Student: I have two sequences to work from. The target is a catechol 2,3-dioxygenase-like lactoylglutathione lyase family enzyme from bacteria.
Target sequence: MDWKLEVLVIPVSDVDRAKEFYAGKLGFSLDTDFAPNEHFRVVQVTPPGSACSIVFGKGLPTGSQMKGCQFVVADIAAAADQLTGAGIEHSGMVHFADGAQTPGRDPQDADYGTFVFFDDPDGNTWSVQQGKR
Starting binder, our first baseline: GKSLYEILEEDGDKFTDEEQLELLIRLLRQNGGNVIVLFMVFAGGKISPNAMIALSKHFAKKYEEDGDYDKAKYYELLAQAWEEYRDEERKANQ

Predicted starting complex, target first:
């Protein structure tokens, strides 16, 4: 039986700022932005090429800051450039040598060997991993 | 067969407010009380604010009777949010 991760719910303190980050700066598809009043709001965005959505808002049941979630991209140098062009602080490309985070692309340029880390404005953390080209 | 979510999202406006209420209670229970599903299905545009008000009041009363006053208050605030939405929608419709 297939298991599909469909929705990630993340906590944010400022919904407009988060919406600008994910839909504006990152260019994720804005699927829903609804507020019945000033105390409740739901925003849903979807990364390009993903079936999984990210949901945030106000007055919603949410957990702690999200840590350890990962995107996979076909071209991590282009993804790093996109983050830089959008004004998003990030680690730059890094790889792991003997378990230590090391600046730069994987020396063998292996699939899944190069990463970029960045945070959203609320401290939710993302990694981006170079997938297959 | 359509799921309960799909029935409400696609065909919700074919039901009376009372019928929508019954389906929304079932949907919320099916989702373990996670209210995010209610906002999502309402965004599809076919659910009455009256059904959302009734749903929220139903659960506010339930949690008050259960002694869960934090959840009761949450649903009271949610009922008020849907009432404000309905009132603003009525003003906007000429």
């Amino acid at each position: 039986m297939d298991w599909k991760l469909e929705v990630l719910v993340i906590p944010v303190s400022d919904v407009d700022r988060a919406k600008e980050f994910y839909a504006g700066k990152l260019g994720f598809s804005l699927d829903t932005d609804f507020a019945p009043n000033e105390h409740f709001r739901v925003v849903q965005v979807t990364p390009p090429g993903s079936a999984c959505s990210i949901v945030f808002g106000k007055g919603l049941p949410t957990g702690s800051q999200m840590k350890g979630c990962q995107f996979v991209v076909a071209d991590i140098a282009a993804a790093a450039d996109q983050l830089t062009g959008a004004g998003i602080e990030h680690s730059g490309m890094v790889h792991f040598a003997d378990g230590a985070q090391t600046p730069g692309r994987d020396p063998q340029d292996a699939d899944y060997g190069t990463f970029v880390f960045f945070d959203d404005p609320d401290g939710n953390t993302w990694s981006v991993q170079q997938g297959k080209r | 067969g359509k799921s309960l979510y799909e029935i409400l999202e696609e065909d919700g406006d074919k039901f009376t407010d009372e019928e929508q209420l019954e389906l929304l209670i079932r949907l919320l229970r099916q989702n373990g009380g996670n209210v995010i599903v209610l906002f999502m299905v309402f965004a599809g545009g076919k659910i009455s604010p009256n059904a959302m008000i009734a749903l929220s009041k139903h659960f506010a009363k339930k949690y008050e009777e259960d002694g869960d006053y934090d959840k009761a208050k949450y649903y009271e605030l949610l009922a008020q949010a849907w009432e404000e939405y309905r009132d603003e929608e009525r003003k906007a419709n000429q």

Tutor: Every structure and binding effect we discuss is a computed prediction; nothing here has been measured.

Student: Is the I36Y and M40E variant worth synthesizing if my goal is tighter predicted binding? Both positions are on the binder's helix 3.

Tutor: No, it is predicted to bind worse. Ile36 touches the target's Val9, Leu60 and Pro61; Tyr36 shifts to Val7, Val9 and Val55. Met40 rests on Val42, Gln44 and Val55, but Glu40 reaches only Thr32 and Gln44. A charged side chain probably suits those valines poorly. The baseline stays.

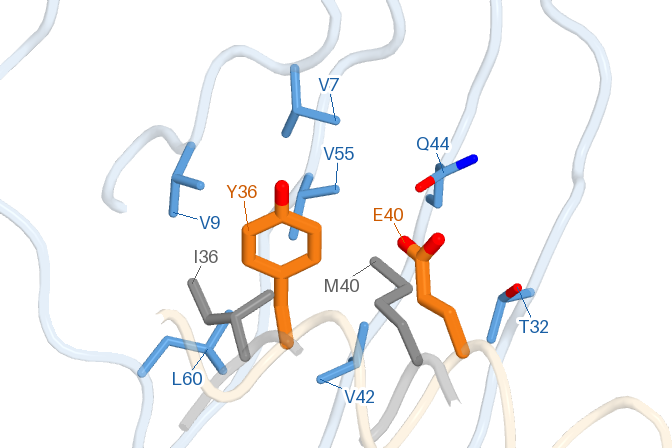
Close-up of I36Y and M40E near the target's Val9, Val42, Gln44, Val55 and Leu60, with the old side chains gray, the new ones orange and the target's residues blue. Here and below, any dashes link polar atoms that lie close in one sampled model; the description keeps to bonds found in a majority of the models.

Student: Consider I36M with F42P, again on helix 3. Does the pair raise, lower, or preserve predicted binding to the target?

Tutor: It lowers it, by a large margin in the predictions. In the baseline, Ile36 covers the target's Val9, Leu60 and Pro61, while Phe42 sits against Phe34. With both mutations, the model finds no placement it trusts. Proline tends to break helices, so P42 is a plausible cause, though I36M isn't tested alone. The baseline stays.

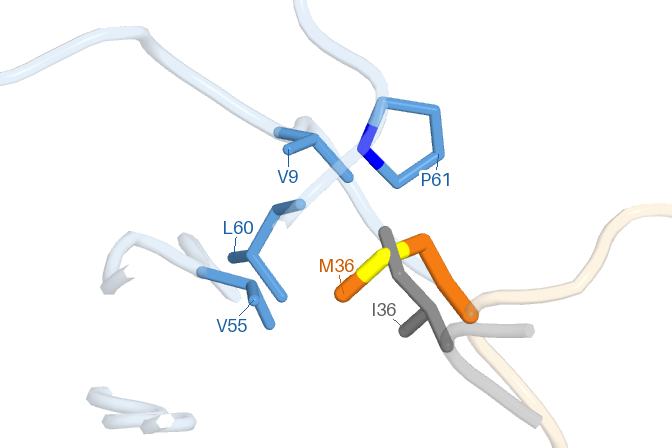
Close-up of I36M near the target's Val9, Val55, Leu60 and Pro61.

Student: Is the I36V and F42L variant predicted to be a weaker or stronger partner for the target?

Tutor: Much weaker, according to the predictions. Again there is no reliable pose, so the new contacts can't be read. What is at stake is Ile36's hold on Val9, Leu60 and Pro61, and Phe42's on the target's Phe34. Leu42 has no aromatic ring to set against Phe34, which may contribute. The baseline is unchanged.

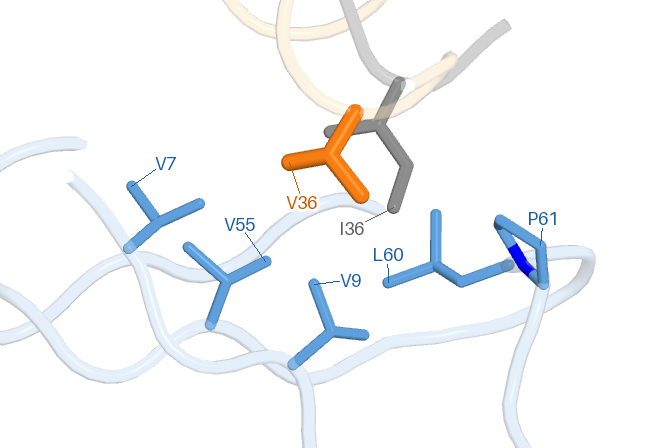
Close-up of I36V near the target's Val7, Val9, Val55, Leu60 and Pro61.

Student: When comparing with the baseline, has the triple V35M, I36Y and F39Y improved predicted binding to the target?

Tutor: No, predicted binding has declined sharply. All three residues are on helix 3. Val35 touches the target's Pro61, Ile36 touches Val9, Leu60 and Pro61, and Phe39 covers Phe34, Pro36, Phe40, Val42 and Leu60. The triple mutant has no dependable pose. The two tyrosines bring polar hydroxyls to a greasy area, a possible reason, but the mutations can't be separated. The baseline stays.

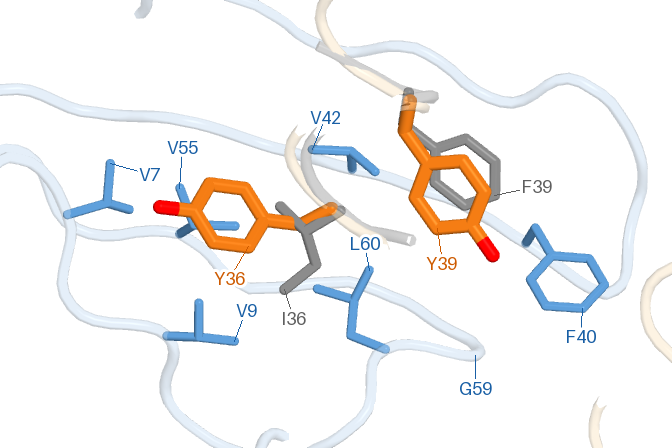
Close-up of I36Y and F39Y near the target's Val9, Phe40, Val42, Val55 and Leu60.

Student: Is the pair F39L, on helix 3, and L78F, on helix 5, likely to make the binder stickier toward the target?

Tutor: Yes, likely stickier, so the predictions make this the new baseline. Leu39 keeps Phe40, Val42 and Leu60, gains Arg41, and gives up Phe34 and Pro36. Phe78 stays on Phe40, as Leu78 did. Nearby, Met40 trades Val55 for Thr32, Ala43 gains Phe34, and Val35 and Ile36 leave Pro61. With gains and losses mixed, the contacts don't fully explain the result; an aromatic ring at 78 facing Phe40 may help.

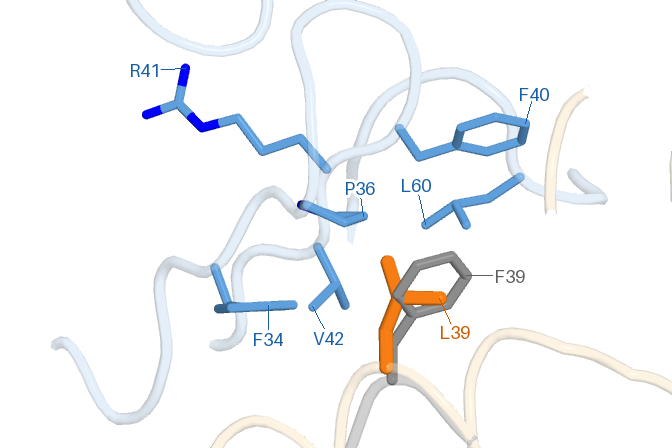
Close-up of F39L near the target's Phe34, Pro36, Phe40, Arg41, Val42 and Leu60.

Student: Now I36T on helix 3, with W82F and E88R on helix 5. Does this triple reduce the binder's predicted affinity for the target?

Tutor: No, predicted affinity increases, and all three mutations join the baseline. Thr36 keeps Leu60 but drops Val9. Phe82 holds Phe34 and Pro36, just as Trp82 did. Glu88 had no steady contact, whereas Arg88 hydrogen-bonds to the backbone of the target's Pro36. That new bond is the clearest gain and may drive the result, but no variant isolates it.

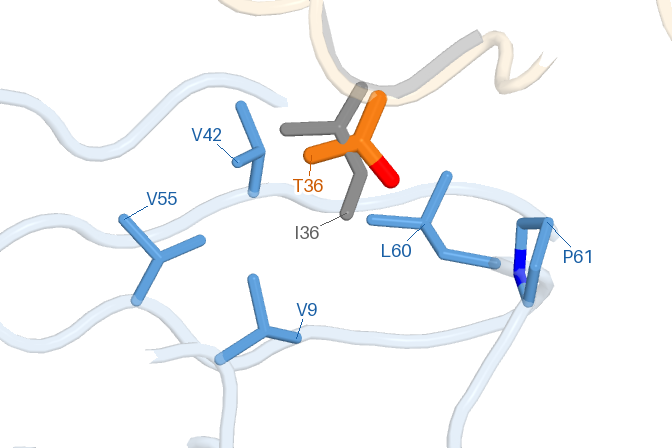
Close-up of I36T near the target's Val9, Val42, Val55, Leu60 and Pro61.

Student: Is the N34L and E84T variant worth synthesizing if I want the predicted binding to be tighter? Residue 34 is in the loop before helix 3, and residue 84 is on helix 5.

Tutor: No, it is predicted to bind far worse. In the baseline, Asn34 touches the target's Pro61 and Glu84 hydrogen-bonds to Asn37. The double mutant yields no pose to rely on. Threonine is shorter than glutamate, so the bond to Asn37 may be out of reach, but N34L could matter as much. The baseline stays.

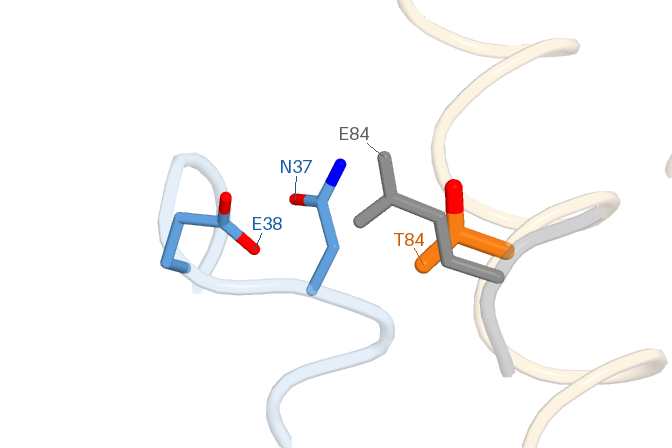
Close-up of E84T near the target's Asn37 and Glu38.

Student: Consider F42L with A43I, neighbors on helix 3. Do they raise, lower, or preserve predicted binding to the target?

Tutor: They lower it greatly, the model suggests. Phe42 and Ala43 both sit against the target's Phe34, and with the pair changed, no pose is convincing. Leucine loses the ring at 42, while isoleucine adds bulk at 43 where space may be short. Either could be to blame. The baseline stays.

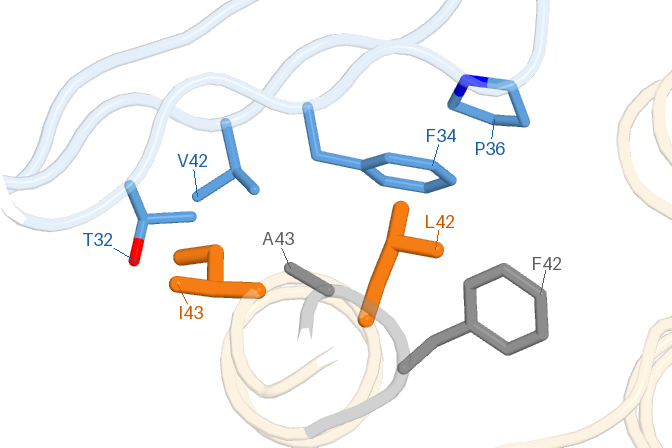
Close-up of F42L and A43I near the target's Thr32, Phe34, Pro36 and Val42, with the variant laid onto the earlier design's pose.

Student: Is the A81P and E84A variant, with both changes on helix 5, predicted to be a weaker or stronger partner for the target?

Tutor: Much weaker, it is predicted. Pro81 still touches Pro36, Asn37 and Phe40, as Ala81 did, but Ala84 has no steady contact, so the hydrogen bond to Asn37 is gone. Phe82 also loses Phe34 and Pro36, and Leu39 loses Leu60; Leu77 gains only His39. Proline probably disturbs the helix, which would fit losses beyond its own position. The baseline stays.

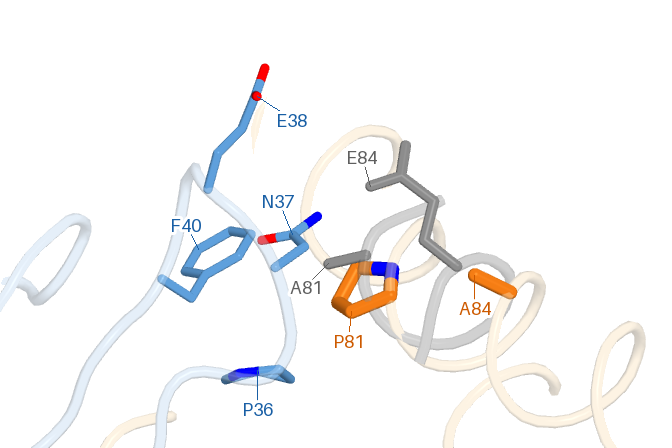
Close-up of A81P and E84A near the target's Pro36, Asn37, Glu38 and Phe40.

Student: When comparing with the baseline, has the triple L39Y, F82Y and E84A improved predicted binding to the target?

Tutor: No, predicted binding has dropped a long way. In the current baseline, Leu39 touches Phe34, Pro36, Val42 and Leu60, Phe82 covers Phe34 and Pro36, and Glu84 bonds to Asn37. The mutant's pose is too uncertain to read. E84A removes the group that bonds to Asn37, and the tyrosines put hydroxyls among greasy residues; which matters most is unknown. The baseline stays.

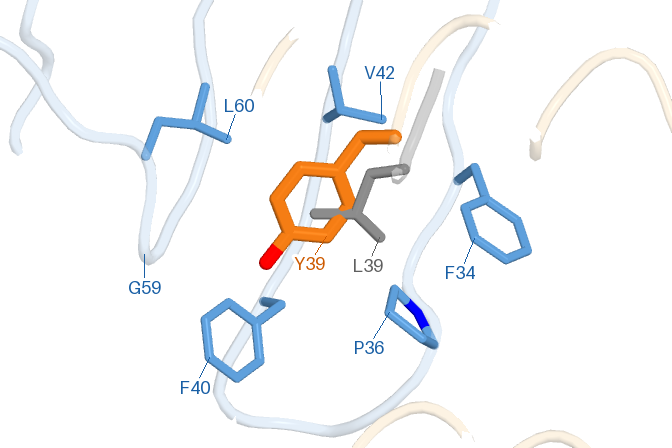
Close-up of L39Y, from the triple with F82Y and E84A, near the target's Phe34, Pro36, Phe40, Val42 and Leu60.

Student: Is L39Y with Y74M likely to make the binder stickier toward the target? Residue 74 is on helix 5.

Tutor: No, likely much less sticky, by the predictions. Leu39 has the greasy contacts just described, and Tyr74 both covers the target's Phe40 and hydrogen-bonds to the backbone of Gly59. No trustworthy pose emerges for the mutant. Methionine lacks the hydroxyl needed for that bond, a likely part of the loss, though L39Y may share it. The baseline stays.

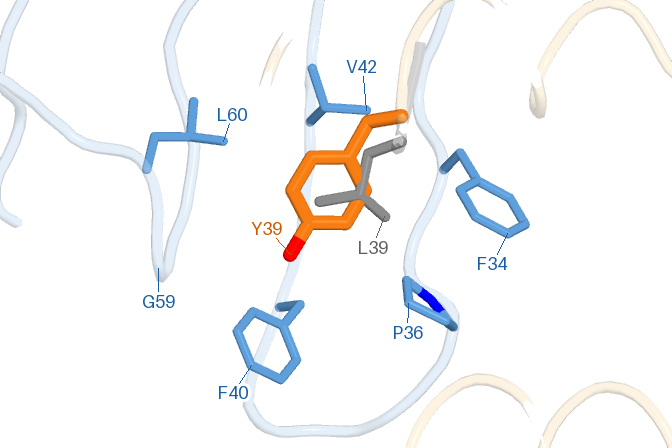
Close-up of L39Y, from the pair with Y74M, near the target's Phe34, Pro36, Phe40, Val42 and Leu60.

Student: Does the helix 3 pair M40Y and A43Y reduce the binder's predicted affinity for the target?

Tutor: Yes, predicted affinity decreases. Yet Tyr40 keeps Thr32, Val42 and Gln44 and adds a hydrogen bond to Gln44, while Tyr43 keeps Phe34 and adds Thr32. The contacts therefore don't explain the decline. Crowding from two bulky rings is one possibility. The baseline stays.

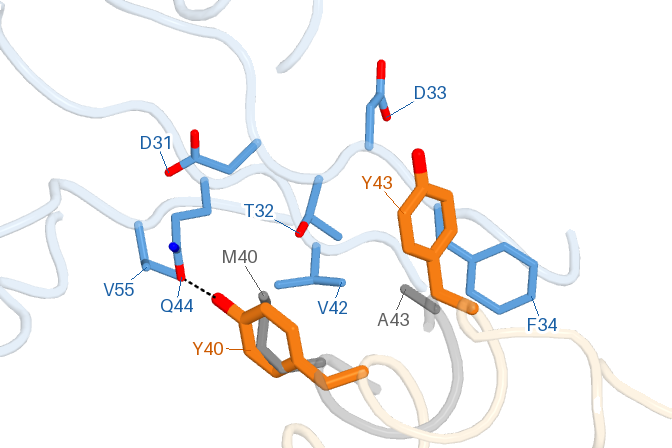
Close-up of M40Y and A43Y near the target's Thr32, Phe34, Val42 and Gln44.

Student: Is the triple Y74F, L77M and Y85R, all on helix 5, worth synthesizing if my goal is a tighter predicted fit?

Tutor: No, it is expected to bind worse. Phe74 keeps Phe40 but loses the hydrogen bond to Gly59's backbone. Met77 still touches Phe40, and Arg85 still touches Phe34 and Pro36, as Tyr85 did. Phe82, though unmutated, loses Phe34. The missing hydroxyl at 74 is the plainest deficit, but the other two changes may contribute. The baseline stays.

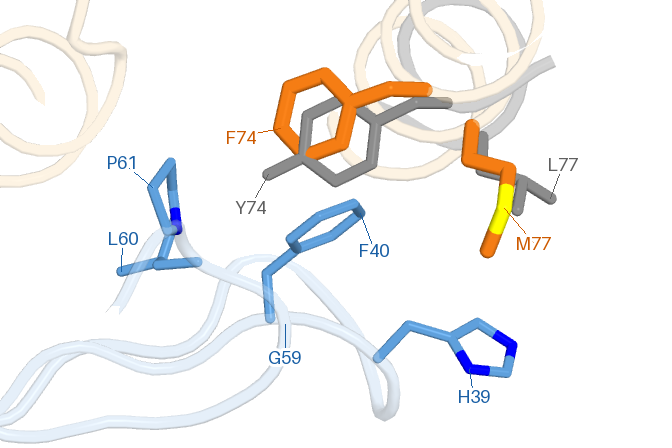
Close-up of Y74F and L77M near the target's His39, Phe40, Gly59, Leu60 and Pro61.

Student: Consider N34F in the loop, with A81L and Y85Q on helix 5. Does this raise, lower, or preserve predicted binding to the target?

Tutor: It lowers it severely in the predictions. Asn34 touches Pro61, Ala81 fits against Pro36, Asn37 and Phe40, and Tyr85 covers Phe34 and Pro36. The model can't place the triple mutant with any assurance. Leucine may be too big at 81, and glutamine gives up an aromatic ring at 85, but the three effects can't be untangled. The baseline stays.

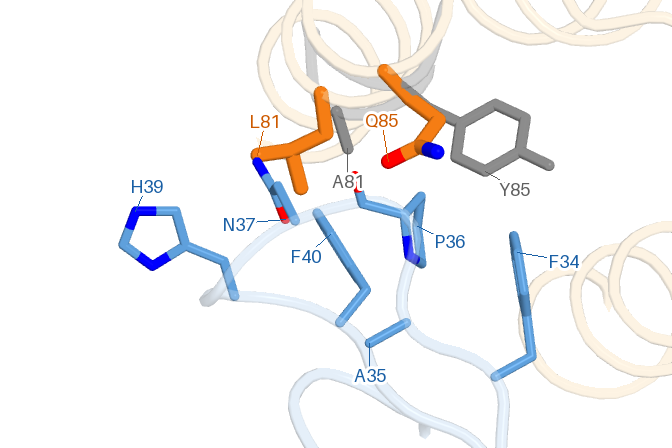
Close-up of A81L and Y85Q near the target's Phe34, Pro36, Asn37 and Phe40, with the variant laid onto the earlier design's pose.

Student: Is the variant with F42Y on helix 3 and Y74E on helix 5 predicted to be a weaker or stronger partner for the target?

Tutor: Far weaker, it appears from the modelling. Tyr42 still sits on Phe34, but Glu74 has only a faint contact with Phe40 and no bond to Gly59. Leu39 also loses Leu60, and Met40 loses Thr32. Swapping a ring for a charge beside Phe40 is a likely problem, though F42Y isn't cleared. The baseline stays.

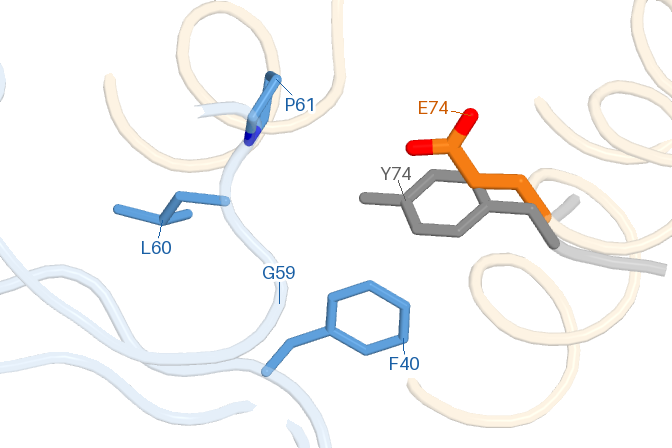
Close-up of Y74E near the target's Phe40, Gly59, Leu60 and Pro61.

Student: When comparing with the baseline, has L39R with F82L improved predicted binding to the target?

Tutor: No, predicted binding has fallen heavily. Arg39 gains hydrogen bonds to the backbone of Arg41, Lys58 and Gly59, and touches Phe40 and Leu60, but loses Phe34, Pro36 and Val42. Leu82 loses Phe34 and keeps a marginal contact with Pro36. Val35 regains Pro61 and Tyr74 touches Gly59, while Thr36 loses Leu60. The polar gains apparently don't repay the lost greasy contact. The baseline stays.

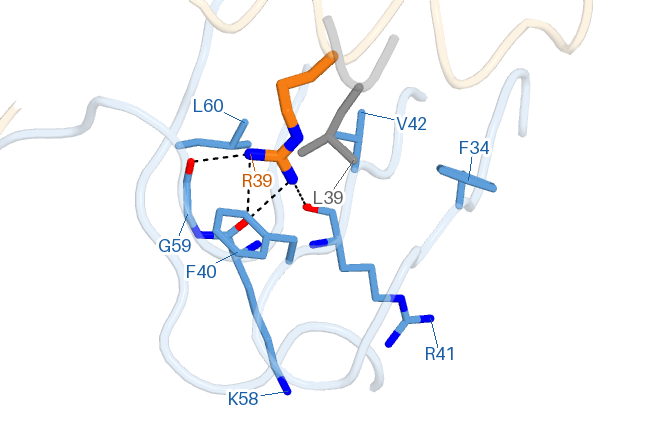
Close-up of L39R near the target's Phe34, Arg41, Val42, Lys58, Gly59 and Leu60.

Student: Is the helix 5 pair Y74F and F82I likely to make the binder stickier toward the target?

Tutor: No, likely less sticky, as predicted. Phe74 stays on Phe40 without the bond to Gly59's backbone, and Ile82 keeps Pro36 but loses Phe34. Val35's regained contact with Pro61 doesn't seem to make up for this. A missing hydroxyl at 74 and a missing ring at 82 both fit the decline. The baseline stays.

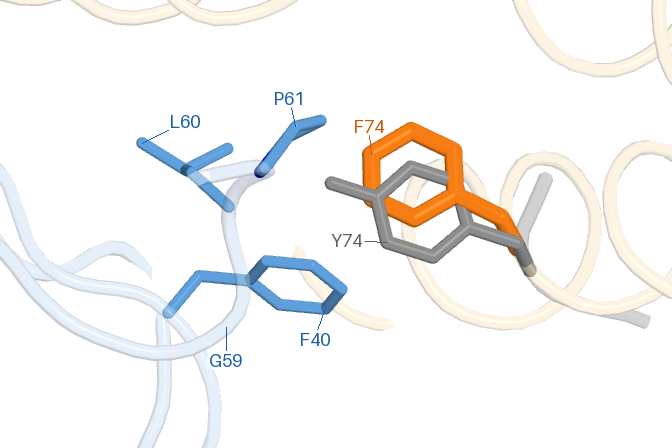
Close-up of Y74F near the target's Phe40, Gly59, Leu60 and Pro61.

Student: Does F42M on helix 3, together with F82Y on helix 5, reduce the binder's predicted affinity for the target?

Tutor: Yes, predicted affinity decreases. Met42 still touches Phe34, Tyr82 still touches Phe34 and Pro36, and Leu39 even gains Phe40. The contact pattern doesn't account for the drop. Tyrosine's added hydroxyl in a greasy spot, or the ring lost at 42, might. The baseline stays.

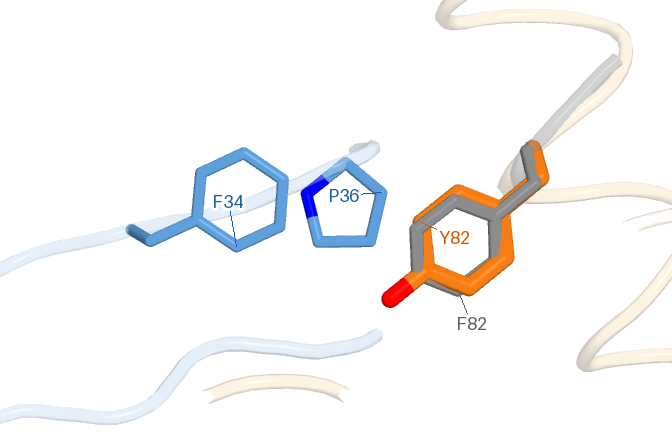
Close-up of F82Y near the target's Phe34 and Pro36.

Student: Which design is the overall best, then?

Tutor: The baseline that came out of the I36T, W82F and E88R trial, which also carries F39L and L78F. It is predicted to bind far better than the starting design, with a confident modelled interface.
Final design: GKSLYEILEEDGDKFTDEEQLELLIRLLRQNGGNVTVLLMVFAGGKISPNAMIALSKHFAKKYEEDGDYDKAKYYELFAQAFEEYRDRERKANQ

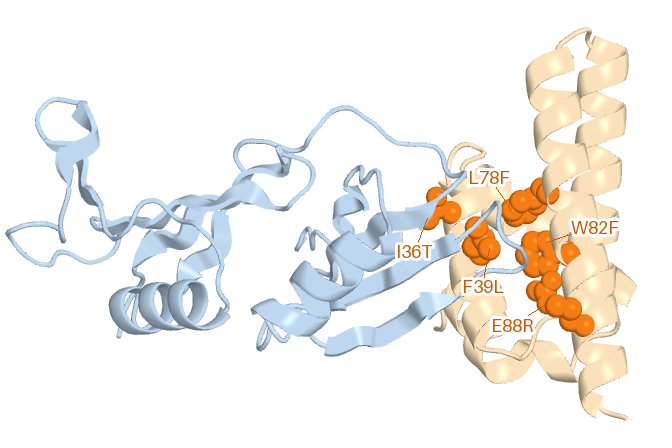
The whole final complex, with the target pale blue, the binder pale orange, and the side chains that differ from the start shown as orange spheres.

Student: What does this target want from a binder?

Tutor: The predictions favor a greasy, well-fitted surface around the target's Phe34, Pro36, Phe40, Val42 and Leu60, with a few well-placed polar contacts at its edge. On helix 3, they favor leucine at 39, where tyrosine and arginine appear only in losing combinations. They also favor phenylalanine at 42, methionine at 40 and small alanine at 43.

On helix 5, phenylalanine at 78 and 82, leucine at 77, alanine at 81 and tyrosine at 85 belong to the best design. Tyr74 offers both a ring for Phe40 and a hydrogen bond to Gly59's backbone; every replacement tried there accompanies a predicted decline. Glu84 pairs with Asn37, and Arg88 reaches Pro36's backbone. Threonine at 36 and asparagine at 34 also remain.

What to avoid, on these predictions, is proline within the helices, charge at 39, 40 or 74, and extra bulk at 43 or 81. Keeping the contacts isn't always enough, either. Because every trial combines mutations, these are preferences for whole combinations, and each single position's share remains uncertain.